# Side-chain chemistry of a minibinder against molybdopterin synthase

The catalytic subunit of *Escherichia coli* molybdopterin synthase poses a mixed chemical problem. The site considered here combines exposed aromatic side chains, backbone groups available for hydrogen bonding, and opposite charges lying close together. A binder has to cover the nonpolar surface while finding partners for the polar groups it takes out of water.

Target sequence: AETKIVVGPQPFSVGEEYPWLAERDEDGAVVTFTGKVRNHNLGDSVNALTLEHYPGMTEKALAEIVDEARNRWPLGRVTVIHRIGELWPGDEIVFVGVTSAHRSSAFEAGQFIMDYLKTRAPFWKREATPEGDRWVEARESDQQAAKRW

Starting minibinder, 94 residues: ELILVVILEVERAEDLKEFARRVREQIDSEEGEILRKRVEREARKGGAVFASSLAVSKSYANEFKEMLYEIARELQRDTGRTVRLRLFLNPPLY

Computed backbone of the complex, before any changes:
């Protein structure tokens, strides 16, 4: 079985990704999902988001999710593409393609992969403030931390 | 629900394991149990960097974050080694 995982800033084309997924005659089902950045204000484009991730760890997390799916369902080919960087409302941000001999396996695995991707992969929005990254430092006093709250 | 992104960097895999142990002892929630298990899994692989995310209810998110920061501070104090914990709260991306 073959798995393609890509995390990066480059746009992807569903039309370019589909043939590889559909190539195997053994797979009677091809299920695809494309997620897009939503426009939260009707009629207006508001803001781009900048999406960051932890290189290496993100790809590992996605690979583990796909491995779990393959342990649960008989799958053919799987593609997971997730964009990072500057994204505007309407941009395609995520693509999941799953194939199987069986329709139910393809649908269920696709949903499983998306559910776990949304809640396990370390993607975050870059904050606009100088305090976008926060971490524990040995020298920070309890009084300073308490003043923030 | 929100998505809490957790980035935890320590000097040794044993420090990740100790972080997880403290989460188990100090945080009694489903979110804590999920995080503990995933950190332990990374520690067993010998890793010193943990990066993942999990769903957290909106009403619990800030409390959970504060407990995790407190555990990181305790761990750094007790071991004398660097513990860096970064937490991000995001709505679901899609």

Nothing here has been assayed: all structures and effects on binding are a model's predictions. Each trial mutates the working design, meaning the best so far, and mutations are carried forward only where stated.

## The charged helix and neighbouring strands

The R38D+R84V variant, modelled in complex with the target, is seemingly no different as a binder. In the binder's second helix, Arg38 rests against target Arg120 despite their like charges, whereas the shorter Asp38 hardly reaches it. On the third strand, Val84 exchanges the arginine's contact with target Trp135 for one with Arg139. Relief of repulsion may be offset by lost packing, though the binder also shifts.

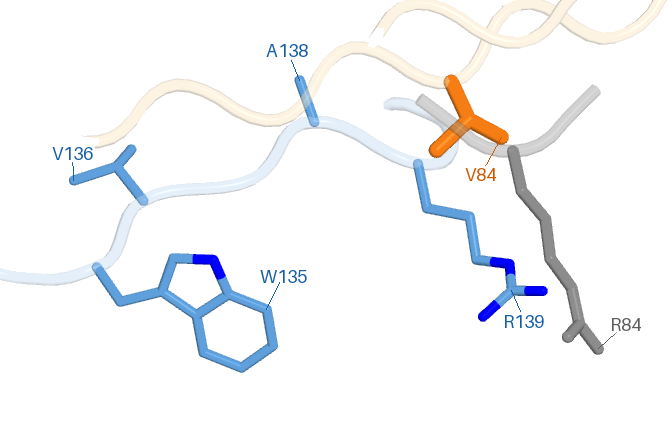
R84V beside target Trp135 and Arg139, with the old side chain gray, the new one orange and target residues blue. Throughout, dashed lines are the polar contacts of just the one model drawn; the text follows the consensus of the predictions, so the two can differ.

Following K45E+S53N, the binder is predicted to bind more weakly. Helix position 45 switches its salt bridge from target Glu64 to Lys60. On the second strand, binder Ser53 hydrogen-bonds to the target backbone at Thr119, Arg120 and Ala121. Asn53 loses the bond to Thr119 and the main-chain pairing with Arg120, suggesting that the larger amide fits this close junction poorly, although its effect is not isolated.

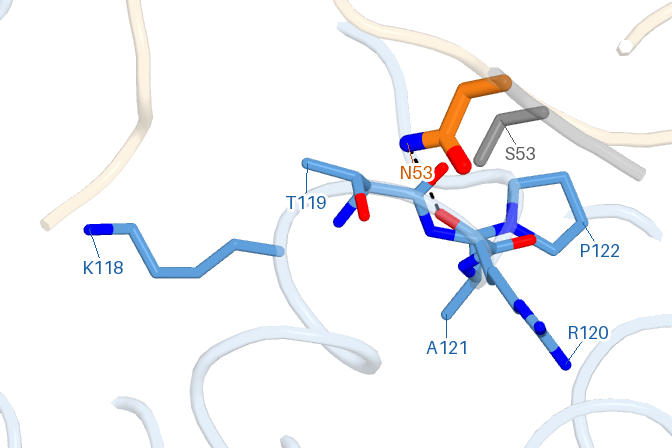
S53N beside target Thr119, Arg120 and Ala121.

When binding is assessed for R41E+K45E, the variant is predicted to bind more strongly than the working design. Binder Arg41 lies near the like-charged target Arg120, while Glu41 has no lasting contact. Binder Glu45 again pairs with target Lys60 but sits near Glu64. Since position 45 has one attraction and one repulsion either way, removal of the arginine repulsion is a plausible source of the gain. Both mutations are carried forward.

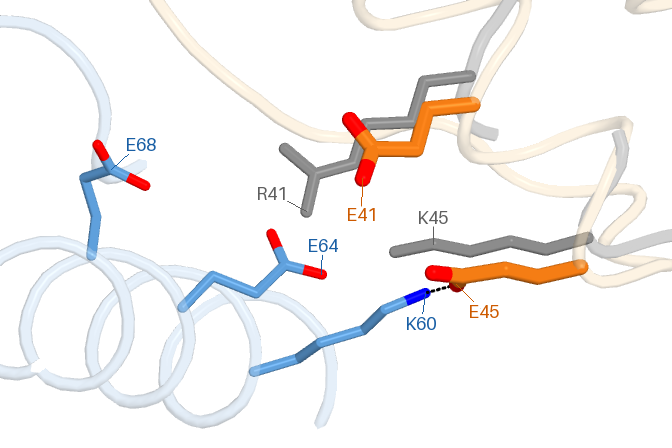
R41E+K45E with target Lys60, Glu64 and Glu68.

## The sheet, its flanks and the C-terminal tail

The predicted result of A51I+L89G+N90Y+Y94V is far poorer binding. In the working design, Ala51 of the second strand nestles among target Tyr54, Met57 and Pro122. The binder's terminal Tyr94 hydrogen-bonds to target His82 and lies against a patch including Ile93, Val94 and Met114. Binder Asn90 touches target Trp124, while binder Leu89 is peripheral. The variant cannot be placed reliably, so crowding at 51, loss of the aromatic ring at 94 and a strand loosened by glycine remain conjectures.

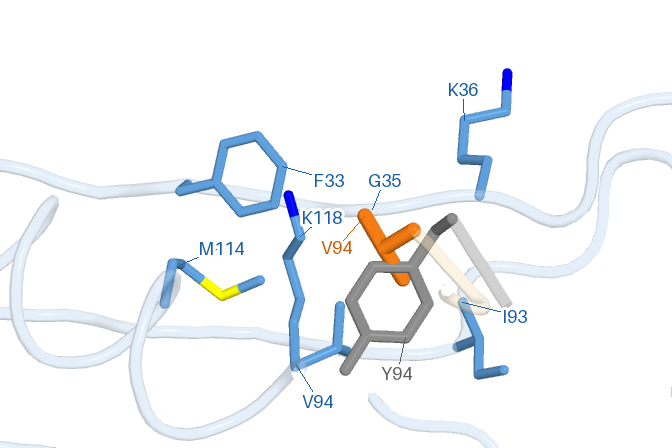
Y94V with target Ile93, Val94, Met114 and Lys118.

For A51M+R73W, the computed affinity declines sharply. Methionine replaces the closely packed binder Ala51, and tryptophan replaces a third-helix arginine near target Arg134. Again no dependable complex emerges. This trial and the preceding one both enlarge residue 51, which suggests that space there is tight, though neither changes it alone.

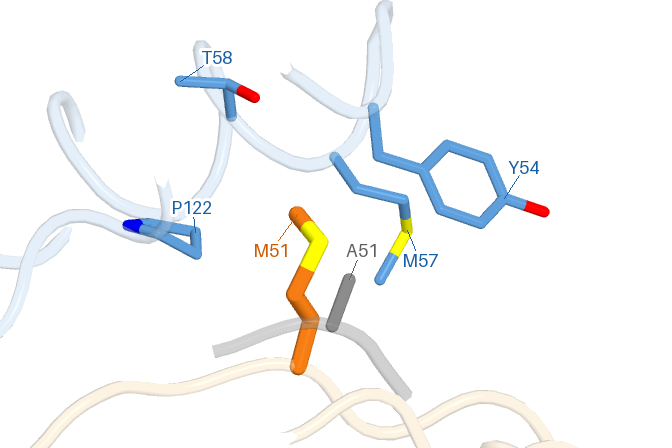
A51M among target Tyr54, Met57 and Pro122.

The V5T+R77K variant, modelled with the target, appears to be a stronger binder. On the first strand, Thr5 preserves valine's packing against target Pro122 and Trp124 and adds a hydrogen bond to the backbone of Phe123. Threonine has nearly the shape of valine, so it can supply a hydroxyl without demanding more room. Binder position 77 has no persistent contact before or after, making Thr5 the likelier contributor, although the binder also shifts. Both mutations enter the working design.

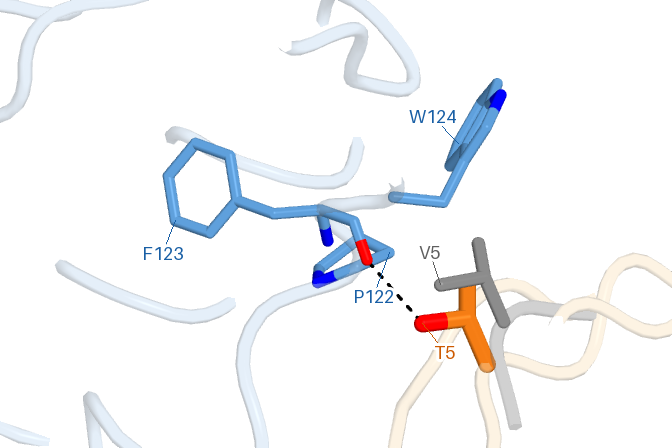
V5T beside target Pro122, Phe123 and Trp124.

Following E9Y+E42D, the binder is expected to bind far more weakly. First-strand Tyr9 retains glutamate's hydrogen bond to target Tyr54 and adds packing against it. In the second helix, however, Asp42 loses the salt bridge that Glu42 makes with target Lys60 and only grazes Met57. The shorter acid may lack the necessary reach, or the bulky ring may drive the accompanying displacement of the binder.

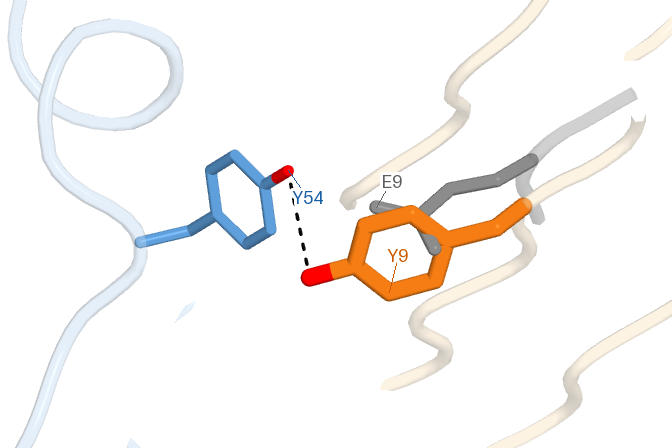
E9Y beside target Tyr54.

Assessed for binding, E41K+E45K+A48P+P91E is predicted to match the working design. Binder Lys45 regains its bridge to target Glu64, along with its proximity to Lys60, so either charge seems acceptable here. Binder Lys41, unlike the uninvolved Glu41, brushes target Glu64, and it does not recreate the original repulsion with Arg120. In the binder's loops, position 48 stays free of the target and Glu91 just reaches target Lys125.

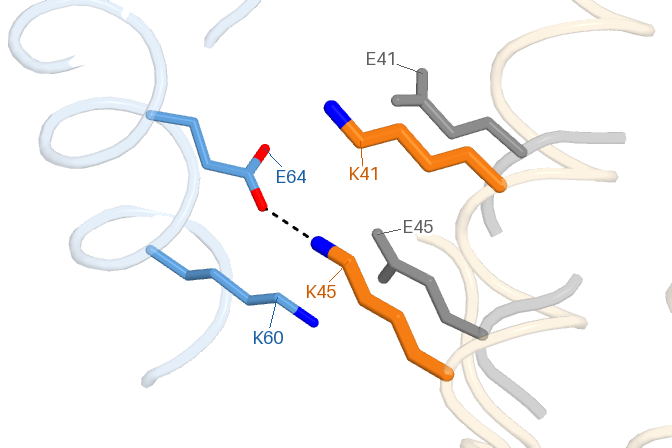
E41K+E45K facing target Lys60 and Glu64.

The net prediction for T5V+I7M is much poorer binding. Binder Val5 keeps its packing but gives up the hydrogen bond to target Phe123, consistent with a useful role for the threonine hydroxyl. On the same strand, Met7 touches target Tyr54 and Trp124 just as Ile7 does. A flexible chain may nevertheless brace those rings less well than a branched one, and either mutation could contribute to the loss.

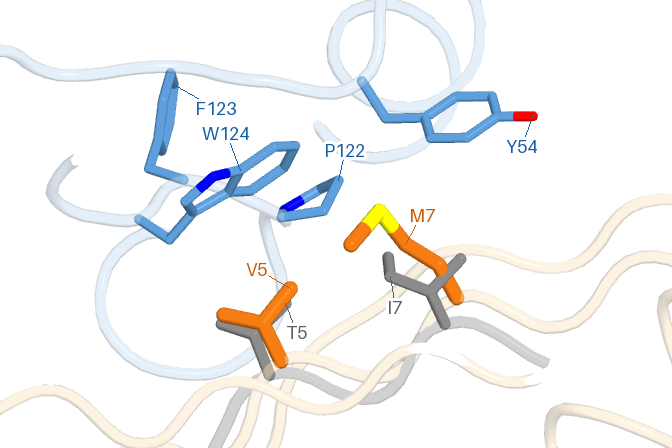
T5V+I7M with target Tyr54, Pro122, Phe123 and Trp124.

## The rim of the interface

For F50M+K65D, the predicted affinity declines. Second-strand position 50 only skims target Met57 with either side chain. In the third helix, Asp65 gains a salt bridge and a backbone hydrogen bond with target Arg134, where Lys65 has no stable partner. These local gains do not explain the decline, but the binder shifts and its Leu93 loses contact with target Lys125.

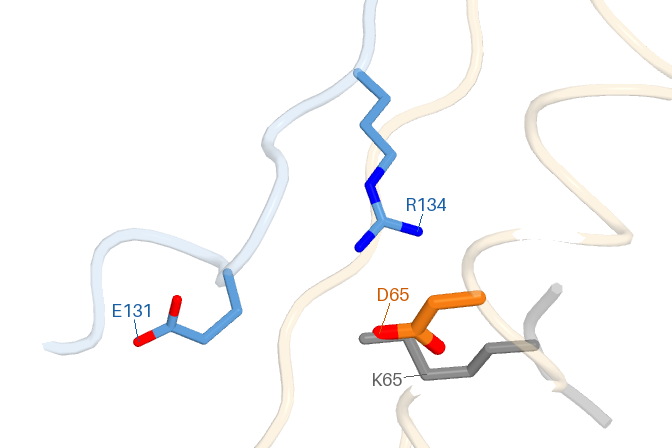
K65D near target Glu131 and Arg134.

Modelled in the complex, K17L+V49A seems no different as a binder. Position 17, in the binder's first helix, stays clear of the target. On the second strand, Val49 lies against target Tyr54, whereas Ala49 only brushes Tyr54 and Met57. The valine's packing may be dispensable, or balanced by new salt bridges from the binder's third helix.

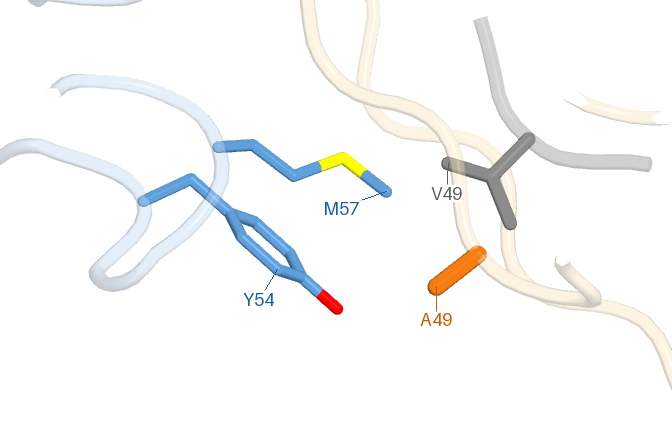
V49A beside target Tyr54 and Met57.

Following K17R+Q26E+V49A+T79I, the binder is predicted to bind about as strongly as before. Its helical positions 17, 26 and 79 have no sustained target contact in either form. Ala49 again gives up close packing against target Tyr54 without evident cost, supporting the view that this position tolerates a smaller residue.

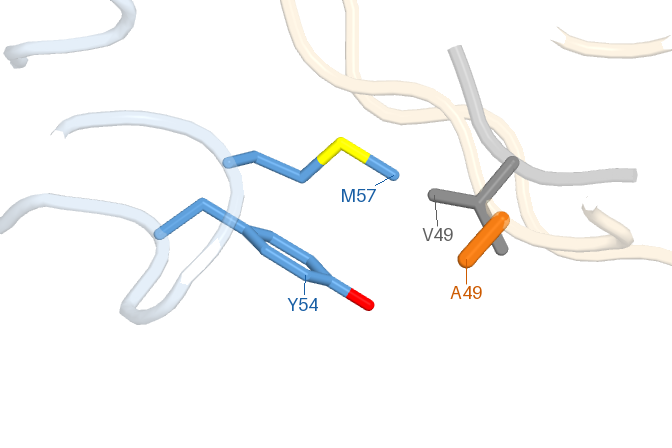
V49A with target Tyr54 and Met57.

When A55L+V83I is assessed, its computed binding is about as strong as that of the working design. On the second strand, Leu55 settles against target Thr119, which Ala55 scarcely reaches. Binder loop residue Ile83 gains a glancing contact with target Ala138. The added nonpolar contact is apparently too modest to matter in this combination.

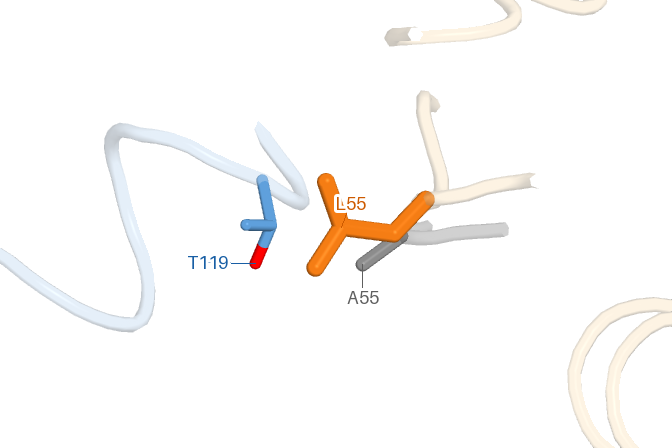
A55L beside target Thr119.

The predicted result of G47A+V49A+A55L+P91E is improved binding. Binder Leu55 again meets target Thr119, and binder Ala49 eases away from target Tyr54. The binder's loop positions 47 and 91 have no steady partners before or after. Three of these mutations have already appeared in neutral trials, and the contacts do not explain why this combination does better. All four are carried forward.

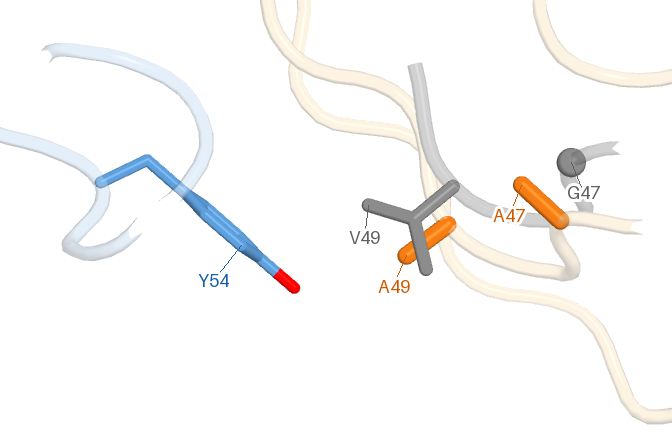
G47A+V49A with target Tyr54.

For R36S+A47G, the modelled affinity holds steady. Neither the binder's helix position 36 nor its loop position 47 engages the target, before or after mutation. Restoring glycine at no apparent cost argues against Ala47 alone accounting for the preceding gain.

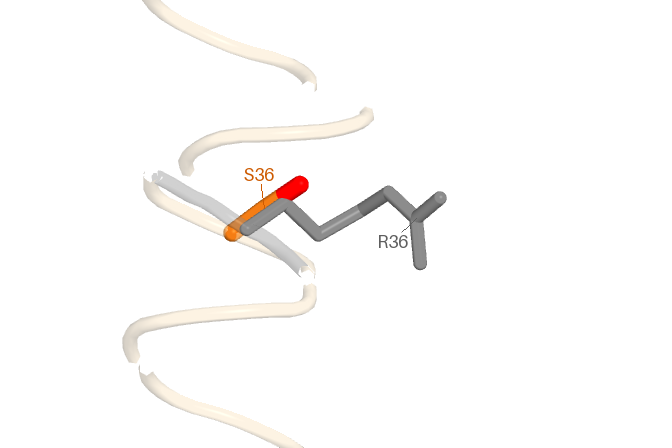
R36S, with no target residue near enough to be drawn.

## The strands and the target's long loop

The T82V+R86Q variant, modelled with the target, appears to bind much like the working design. Binder loop residue Val82 loses threonine's faint contact with target Arg139. On the third strand, Arg86 leans on target Asp133, whereas Gln86 meets Glu137 as the binder shifts. This target loop seems to accept alternative contacts.

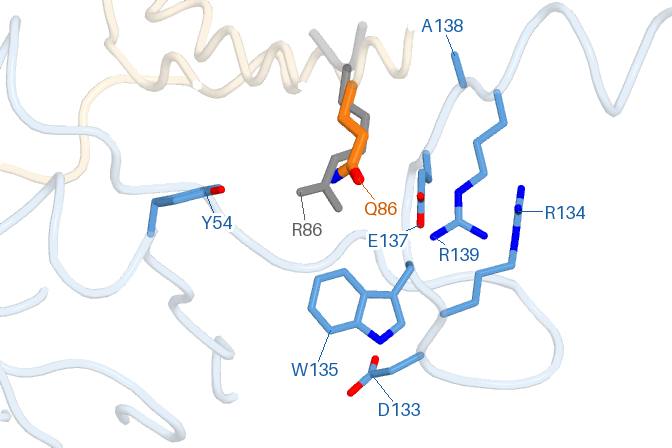
R86Q near target Asp133, Trp135 and Glu137.

Following L55P+K58E, binding is predicted to be slightly weaker. Binder Pro55 retains little of leucine's packing against target Thr119, while position 58 in the third helix remains out of contact. Proline also lacks an amide hydrogen and constrains the backbone, which may disturb the strand where binder Leu54 pairs with target Thr119.

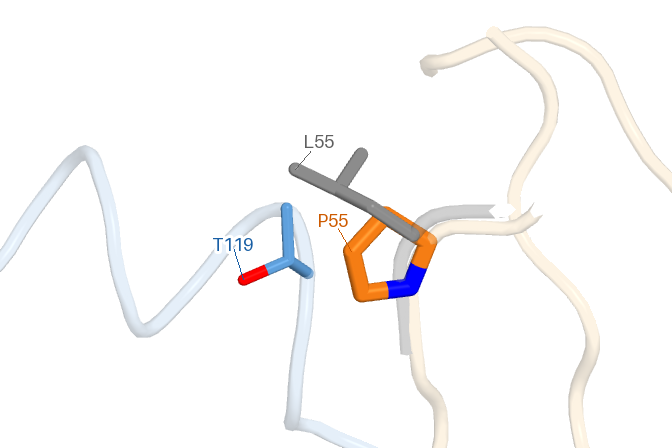
L55P beside target Thr119.

Assessed against the target, F50W+N90D is expected to bind less strongly than the working design. On the third strand, Asp90 gains a salt bridge with target Lys125 and a hydrogen bond to Gln143, but loses asparagine's bond to the Lys125 backbone. Binder Trp50, like phenylalanine, hardly meets target Met57. As the binder shifts, its Thr5 parts from target Trp124 and its Ala51 from target Met57, losses that may outweigh the new charge pair. Both trials replacing Phe50 fare worse, so a role in the binder's own fold is also possible.

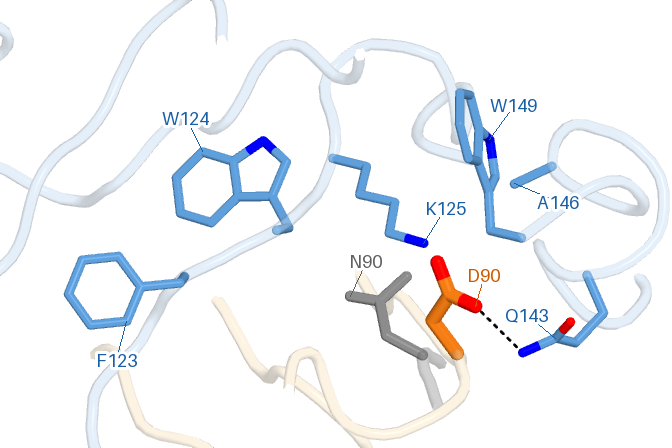
N90D with target Trp124, Lys125 and Gln143.

## The interface as a whole

The best design is the one formed in the G47A+V49A+A55L+P91E trial, and it also carries the earlier R41E+K45E and V5T+R77K. It is predicted to bind far better than the starting design, with moderate confidence in the modelled interface.

Final sequence: ELILTVILEVERAEDLKEFARRVREQIDSEEGEILRKRVEEEAREGAAAFASSLLVSKSYANEFKEMLYEIARELQKDTGRTVRLRLFLNEPLY

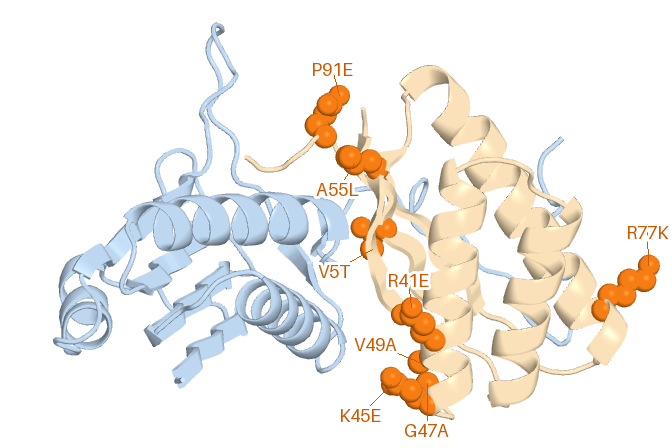
The whole final complex, with the target pale blue, the binder pale orange and side chains that differ from the start as orange spheres.

The predictions favor a sheet that covers target Tyr54, Pro122 and Trp124 while satisfying the nearby backbone. On the binder, this means threonine at 5 for packing and a hydrogen bond, a branched nonpolar residue at 7 and a small one at 51, supported by Phe88, which is never varied. Binder residues 52 to 54 hydrogen-bond to the target backbone from Thr119 to Ala121, with compact serine apparently preferred at 53 and leucine accommodated at 55. Near the C terminus, binder Asn90 bonds to the backbone of target Lys125, and binder Tyr94 offers a ring to the target's Ile93, Val94 and Met114 and a hydrogen bond to its His82.

On the binder's second helix, the predictions favor a glutamate at 42 that reaches target Lys60, and no arginine at 41, while either charge serves at 45. They disfavor combinations that enlarge 51, strip the ring from 94, put tyrosine at 9 while shortening 42, replace Phe50 or, more mildly, put proline at 55. Because the mutations come in groups, each preference is an inference. Extra salt bridges at the rim do not reliably improve predicted binding, and appear to be a poor exchange for central packing and backbone hydrogen bonds.